Researcher: The target is a type II toxin-antitoxin system MqsA family antitoxin from the Nitrospinae/Tectomicrobia group.

Target sequence: MERCYFCNGKLFPRKVDHLYSWKEQVFLIKGLDAEVCEQCGEEYLGADILEHIDSVMAKGREVKEFVYIPVLSAN

Starting minibinder: GKAAEIARLIAQAEEAMRNIEEVMARYEDEETYLRSMERVLKEARKTMTASEQLEMLGEVFAREGLSREEKLLIQLQQIYAFLKRRIERLQQ

Structure prediction before any mutation:
């Protein structure tokens, strides 16, 4: 993928972090290899990365650390 | 302009949707079918952001007992539905 789908800007490789919801649990996945648009900032993951995430989740996970997420009421 | 950008995004989404329709409708043998679905899925993912892909995959990968074919079909169907909604939003 050479160009951003939305704005046609150039894509550059960069490491990104994403929240991932799996079996009603949320994980922070750090250091994903992504392509990021220089113009709009949109991020793209390749098939290799997506397959890797599936493999890691299936084999069991080594948790490095925990983050805390505040819980807010809509009222 | 903005109208031309919207038209391009719609055309690209429509092309991905057509490719999904064609691969799901064409069955010759299991190996060929699976390879074609994988190829179309890889191309369709180029229209999806990282956040969109991760949300869809979390739903698919959490399901147990799915065959390789079932995982491919569900992902193609999810992208198809998502692209249809994207076109609807862009036309408003």
């Amino acid at each position: 993928m050479e160009r951003c789908y939305f704005c046609n800007g150039k894509l550059f490789p960069r490491k990104v972090d994403h929240l991932y919801s799996w079996k009603e649990q949320v994980f922070l996945i750090k250091g994903l290899d992504a392509e990021v648009c220089e113009q709009c900032g949109e991020e793209y993951l390749g098939a290799d990365i997506l397959e890797h995430i599936d493999s890691v989740m299936a084999k069991g996970r080594e948790v490095k650390e925990f983050v805390y997420i505040p819980v807010l009421s809509a009222n | 302009g903005k109208a031309a950008e919207i038209a391009r995004l719609i055309a690209q989404a429509e092309e991905a949707m057509r490719n999904i329709e064609e691969v799901m409708a064409r069955y010759e043998d299991e190996e060929t079918y699976l390879r074609s679905m994988e190829r179309v899925l890889k191309e369709a993912r180029k229209t999806m952001t990282a956040s969109e892909q991760l949300e869809m995959l979390g739903e698919v990968f959490a399901r147990e007992g799915l065959s390789r074919e079932e995982k491919l079909l569900i992902q193609l169907q999810q992208i198809y539905a998502f692209l249809k909604r994207r076109i609807e939003r862009l036309q408003q």

Modeller: The structures and the effect of each mutation are inferred from computational predictions, not measured.

Researcher: What does F to S at binder position 61, in helix 3, do?

Modeller: It is expected to enhance affinity. Phenylalanine rests against target D54, whereas serine hydrogen-bonds to target D54 and W22. Binder L57 also gains contacts with target Y20, I53 and D54. A small hydroxyl probably suits the carboxylate and lets the helix settle closer. This variant becomes the running best.

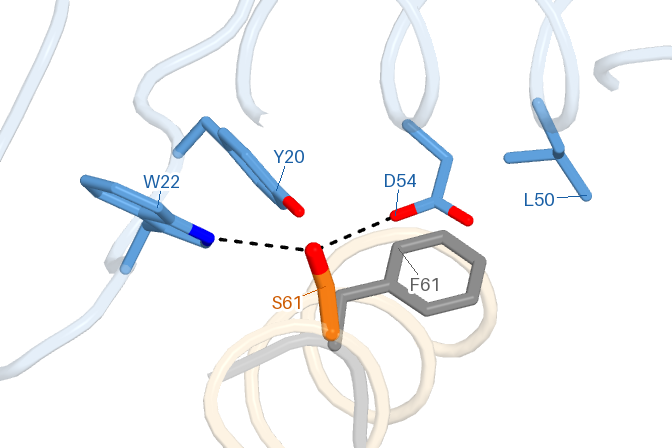
F to S at position 61, with the old side chain gray, the new one orange, and target Y20, W22, L50 and D54 blue. These views use one predicted model apiece and draw its polar contacts as dashes; the discussion ignores those that don't recur across predictions.

Researcher: And S to A at position 36, in helix 2?

Modeller: That is a far poorer predicted binder, so serine stays. S36 has no steady contact with the target, yet the alanine variant cannot be placed confidently. The contacts don't explain this.

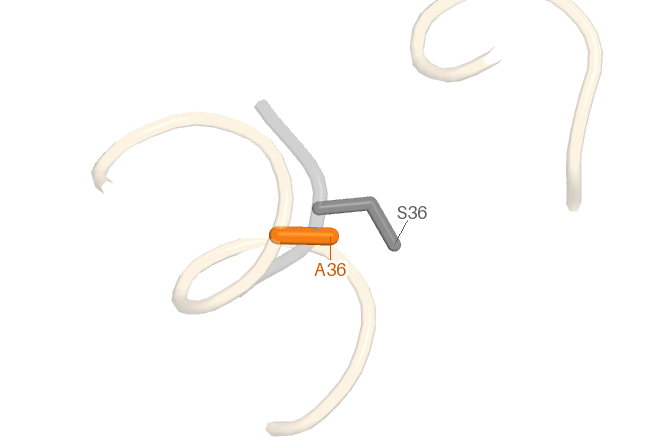
S to A at position 36, with no target residue near enough to draw.

Researcher: What about L to A at position 54, in helix 3?

Modeller: Predicted affinity falls sharply. Leucine nestles against target H18, Y20 and L45, while with alanine no reliable complex emerges. A methyl group is probably too small to fill this largely hydrophobic patch. Leucine is kept.

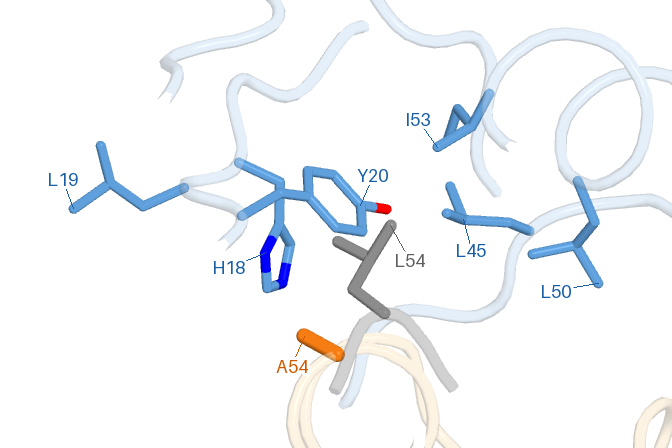
L to A at position 54, with target H18, Y20 and L45.

Researcher: How does A to Q at position 13, in helix 1, fare?

Modeller: It is expected to reduce affinity greatly and is dropped. Alanine just grazes target Y5, and glutamine leaves the binder's placement uncertain. There may be little room for a longer side chain.

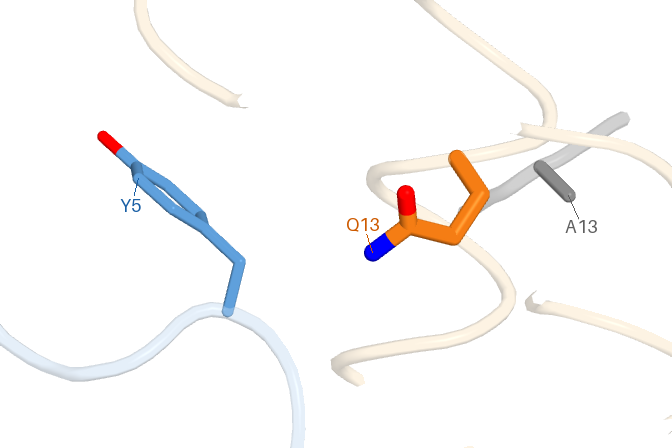
A to Q at position 13, beside target Y5.

Researcher: And A to S at position 13?

Modeller: This too is a much poorer predicted binder. Alanine's light touch on target Y5 gives way to an uncertain arrangement. Serine is scarcely larger, so its polarity or weaker helix preference may matter. Alanine remains.

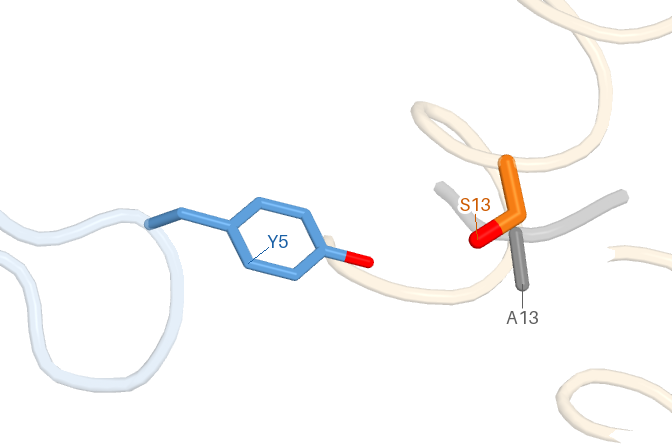
A to S at position 13, beside target Y5.

Researcher: What comes of S to Y at position 51, in helix 3?

Modeller: A large reduction in affinity is expected, so serine is retained. It only skims target H18, and the tyrosine variant has no dependable binding mode. The bulky ring might crowd the interface.

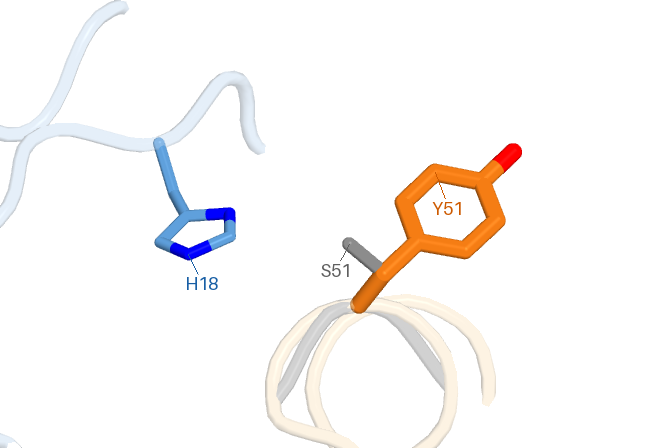
S to Y at position 51, near target H18.

Researcher: What about K to I at position 46, in helix 2?

Modeller: This is a better predicted binder and the new running best. Lysine only brushes target M1, Y5 and Y44, whereas isoleucine sits against M1. A nonpolar side chain plausibly suits that methionine, at least in this design.

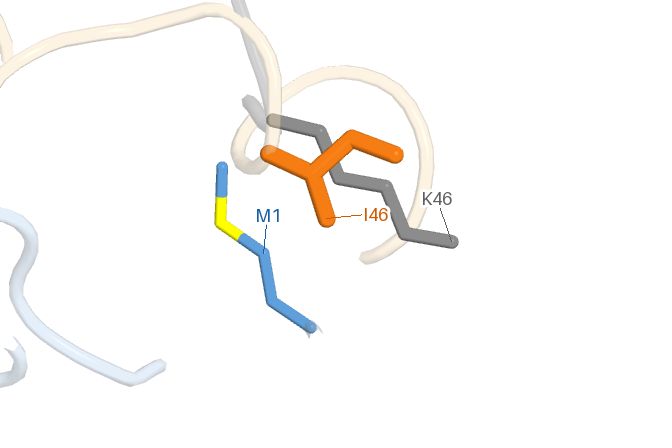
K to I at position 46, with target M1.

Researcher: And S to K at position 61?

Modeller: The mutation is expected to reduce affinity, so serine stays. Lysine replaces the hydrogen bond to target D54 with a salt bridge and leans on target W22. Binder L9 and Q53 gain contacts, but binder R8 loses its hydrogen bonds to the backbone of target Y5 and F6, and binder I46 leaves target M1. Accommodating the longer side chain may shift the whole binder.

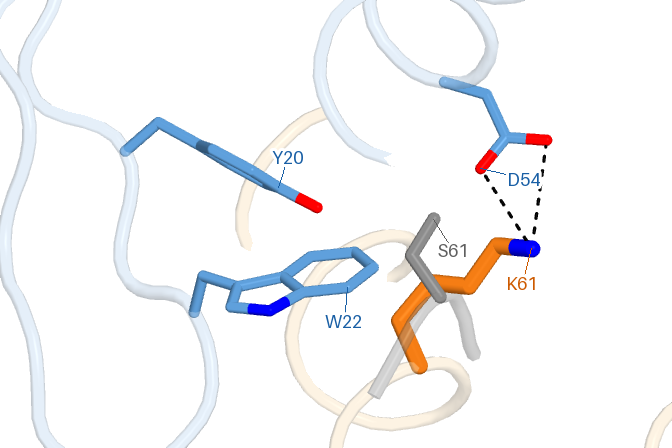
S to K at position 61, with target Y20, W22 and D54.

Researcher: How does L to D at position 54 turn out?

Modeller: It gives a far poorer predicted binder and is discarded. Where leucine meets target H18, Y20 and L45, aspartate yields no trustworthy arrangement. Burying a charge there is probably costly.

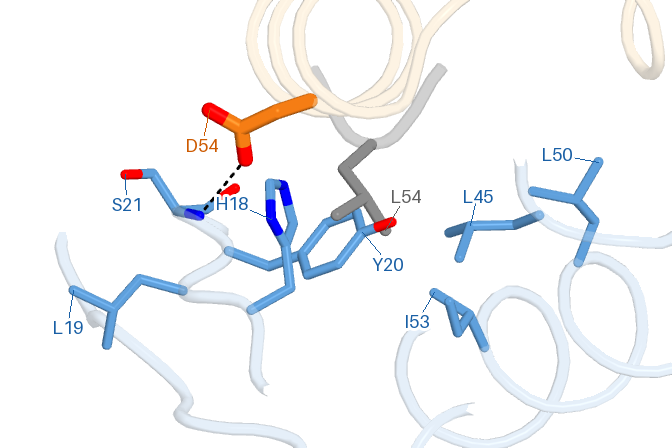
L to D at position 54, with target H18, Y20 and L45.

Researcher: What does R to Q at position 86, in helix 4, do?

Modeller: Expected affinity drops steeply, so arginine is kept. Glutamine still lies against target Y5 and F6 but lacks arginine's hydrogen bond to Y5. Binder R8 also loses its bonds to their backbone. Arginine's reach may secure this polar network.

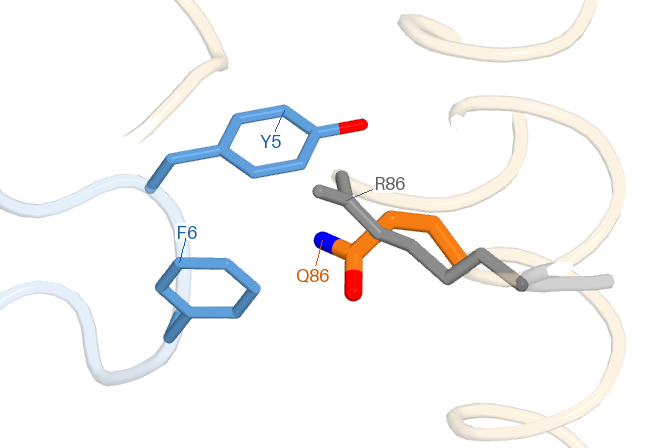
R to Q at position 86, with target Y5 and F6.

Researcher: And Q to I at position 12, in helix 1?

Modeller: That is expected to enhance affinity greatly, and the variant becomes the running best. Both side chains contact target Y5, so the contacts alone don't explain the gain. Isoleucine may offer the aromatic ring a better hydrophobic surface.

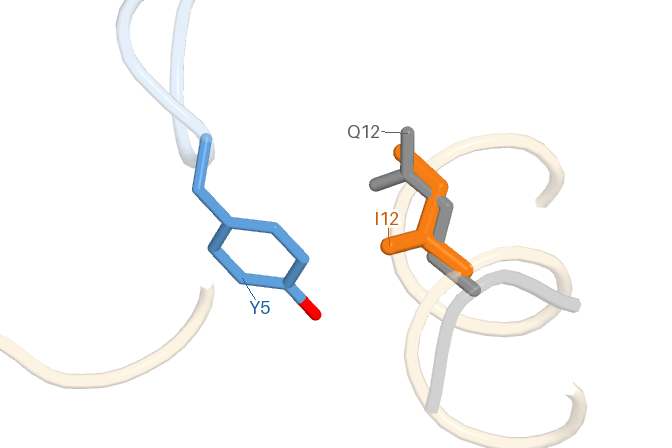
Q to I at position 12, beside target Y5.

Researcher: What about I to K at position 46, restoring the original residue?

Modeller: Predicted affinity is essentially unchanged. Lysine now rests against target M1 as isoleucine does, perhaps through its hydrocarbon stem. Isoleucine's earlier advantage seems to depend on the surrounding sequence. The running best keeps I46.

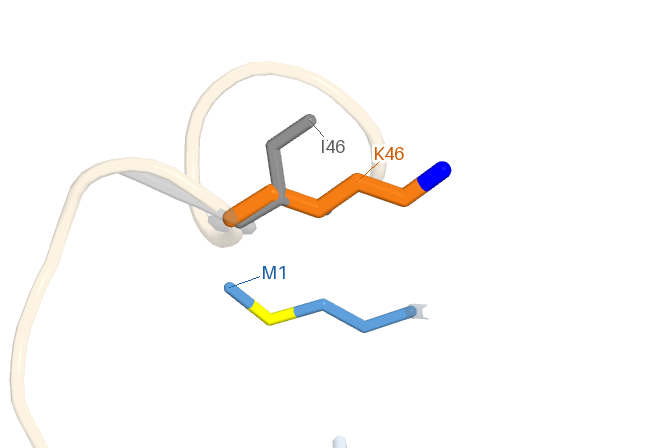
I to K at position 46, with target M1.

Researcher: How does Q to W at position 53, in helix 3, fare?

Modeller: It is a poorer predicted binder, so glutamine remains. Glutamine contacts target L50, while tryptophan meets target I49 instead. Binder R45 trades target L50 for G46 and a salt bridge to E2, binder I46 moves from target M1 to E2, and binder A50 loses target Y44. The large ring appears to disturb its neighbours' fit.

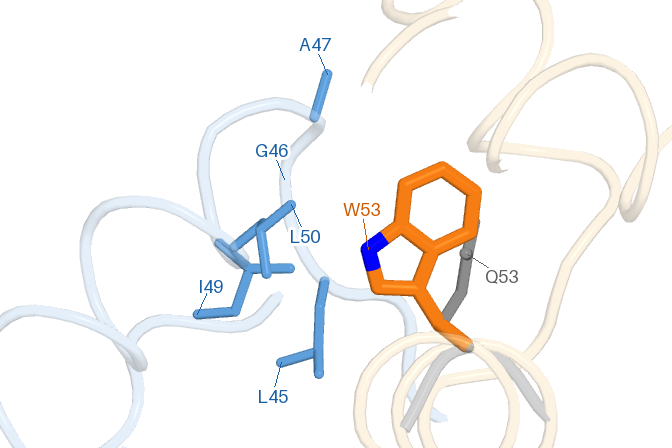
Q to W at position 53, with target G46, I49 and L50.

Researcher: And A to H at position 13?

Modeller: Affinity is expected to fall substantially. Histidine engages target Y5 more fully than alanine, and contacts appear elsewhere, but binder R8 loses its hydrogen bonds to target Y5 and F6, and binder L9 its backbone bond to Y5. The added bulk probably displaces helix 1. Alanine stays.

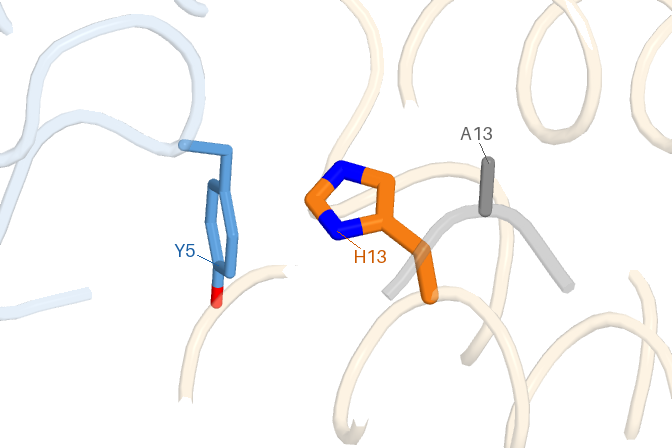
A to H at position 13, beside target Y5.

Researcher: What comes of T to Y at position 47, in helix 2?

Modeller: Reduced affinity is predicted, and threonine is retained. Either residue contacts target Y5. With tyrosine, binder K42 reaches target A47 and binder S61 hydrogen-bonds to target W22, while binder I46 loses target M1. These mixed changes don't clearly account for the result.

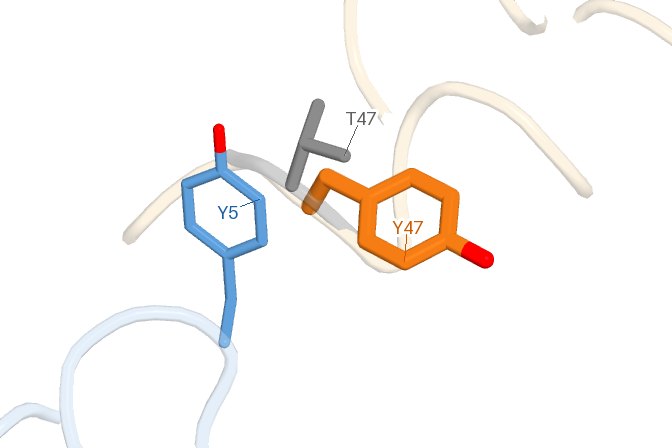
T to Y at position 47, beside target Y5.

Researcher: What about L to V at position 54?

Modeller: Valine makes a much poorer predicted binder, so leucine stays. Valine keeps target H18 and Y20 but misses L45. Binder R45 also loses target L50, and binder K71 its salt bridge to target D54. Taken with alanine and aspartate, this suggests the site needs leucine's reach as well as its hydrophobicity.

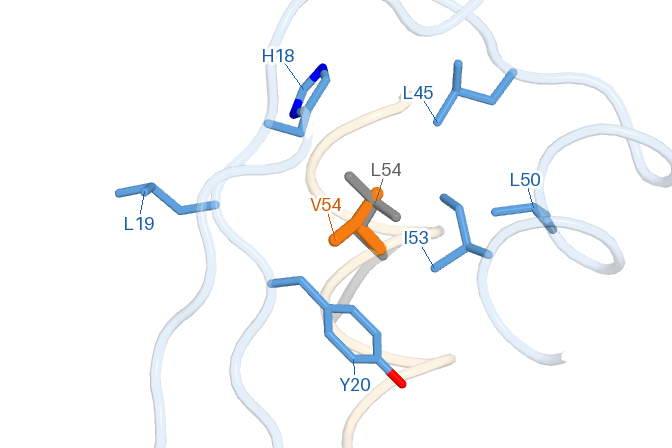
L to V at position 54, with target H18, Y20 and L45.

Researcher: Which design is best overall?

Modeller: The one carrying F to S at position 61, K to I at position 46 and Q to I at position 12. It is a far better predicted binder than the start, with a confidently modelled interface.

Final sequence: GKAAEIARLIAIAEEAMRNIEEVMARYEDEETYLRSMERVLKEARITMTASEQLEMLGEVSAREGLSREEKLLIQLQQIYAFLKRRIERLQQ

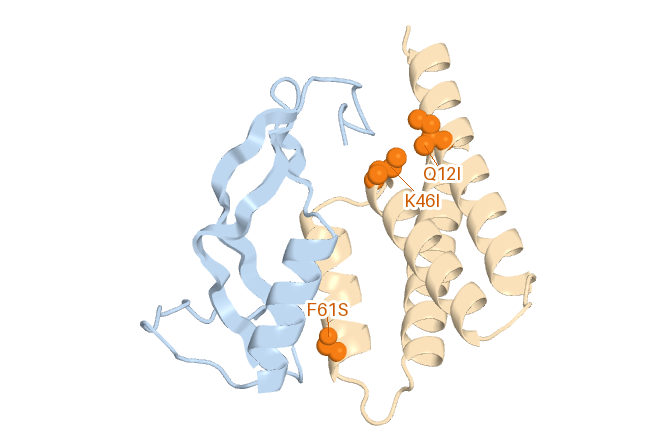
The final complex, with the target pale blue, the binder pale orange and the side chains that differ from the start as orange spheres.

Researcher: What does this target want from a binder?

Modeller: The predictions favor a close fit at two patches. Around target Y5 and F6, they favor hydrophobic isoleucine at binder position 12, small alanine at 13 and hydrogen-bonding arginine at 86, with the hydrogen bonds from binder R8 and L9 intact.

Along helix 3, they favor leucine at 54, spanning target H18, Y20 and L45, and small, polar serine at 61 beside target D54. Binder A50, backbone-bonded to target E43, and binder L57 also carry this patch, though neither is varied. Binder position 46 accepts isoleucine or lysine once I12 is present.

They disfavor shortening or charging binder position 54, larger or more polar residues at 13, bulky aromatics at 47, 51 and 53, and alanine at 36. A new salt bridge or extra contact need not improve predicted affinity when established interactions are lost along the way.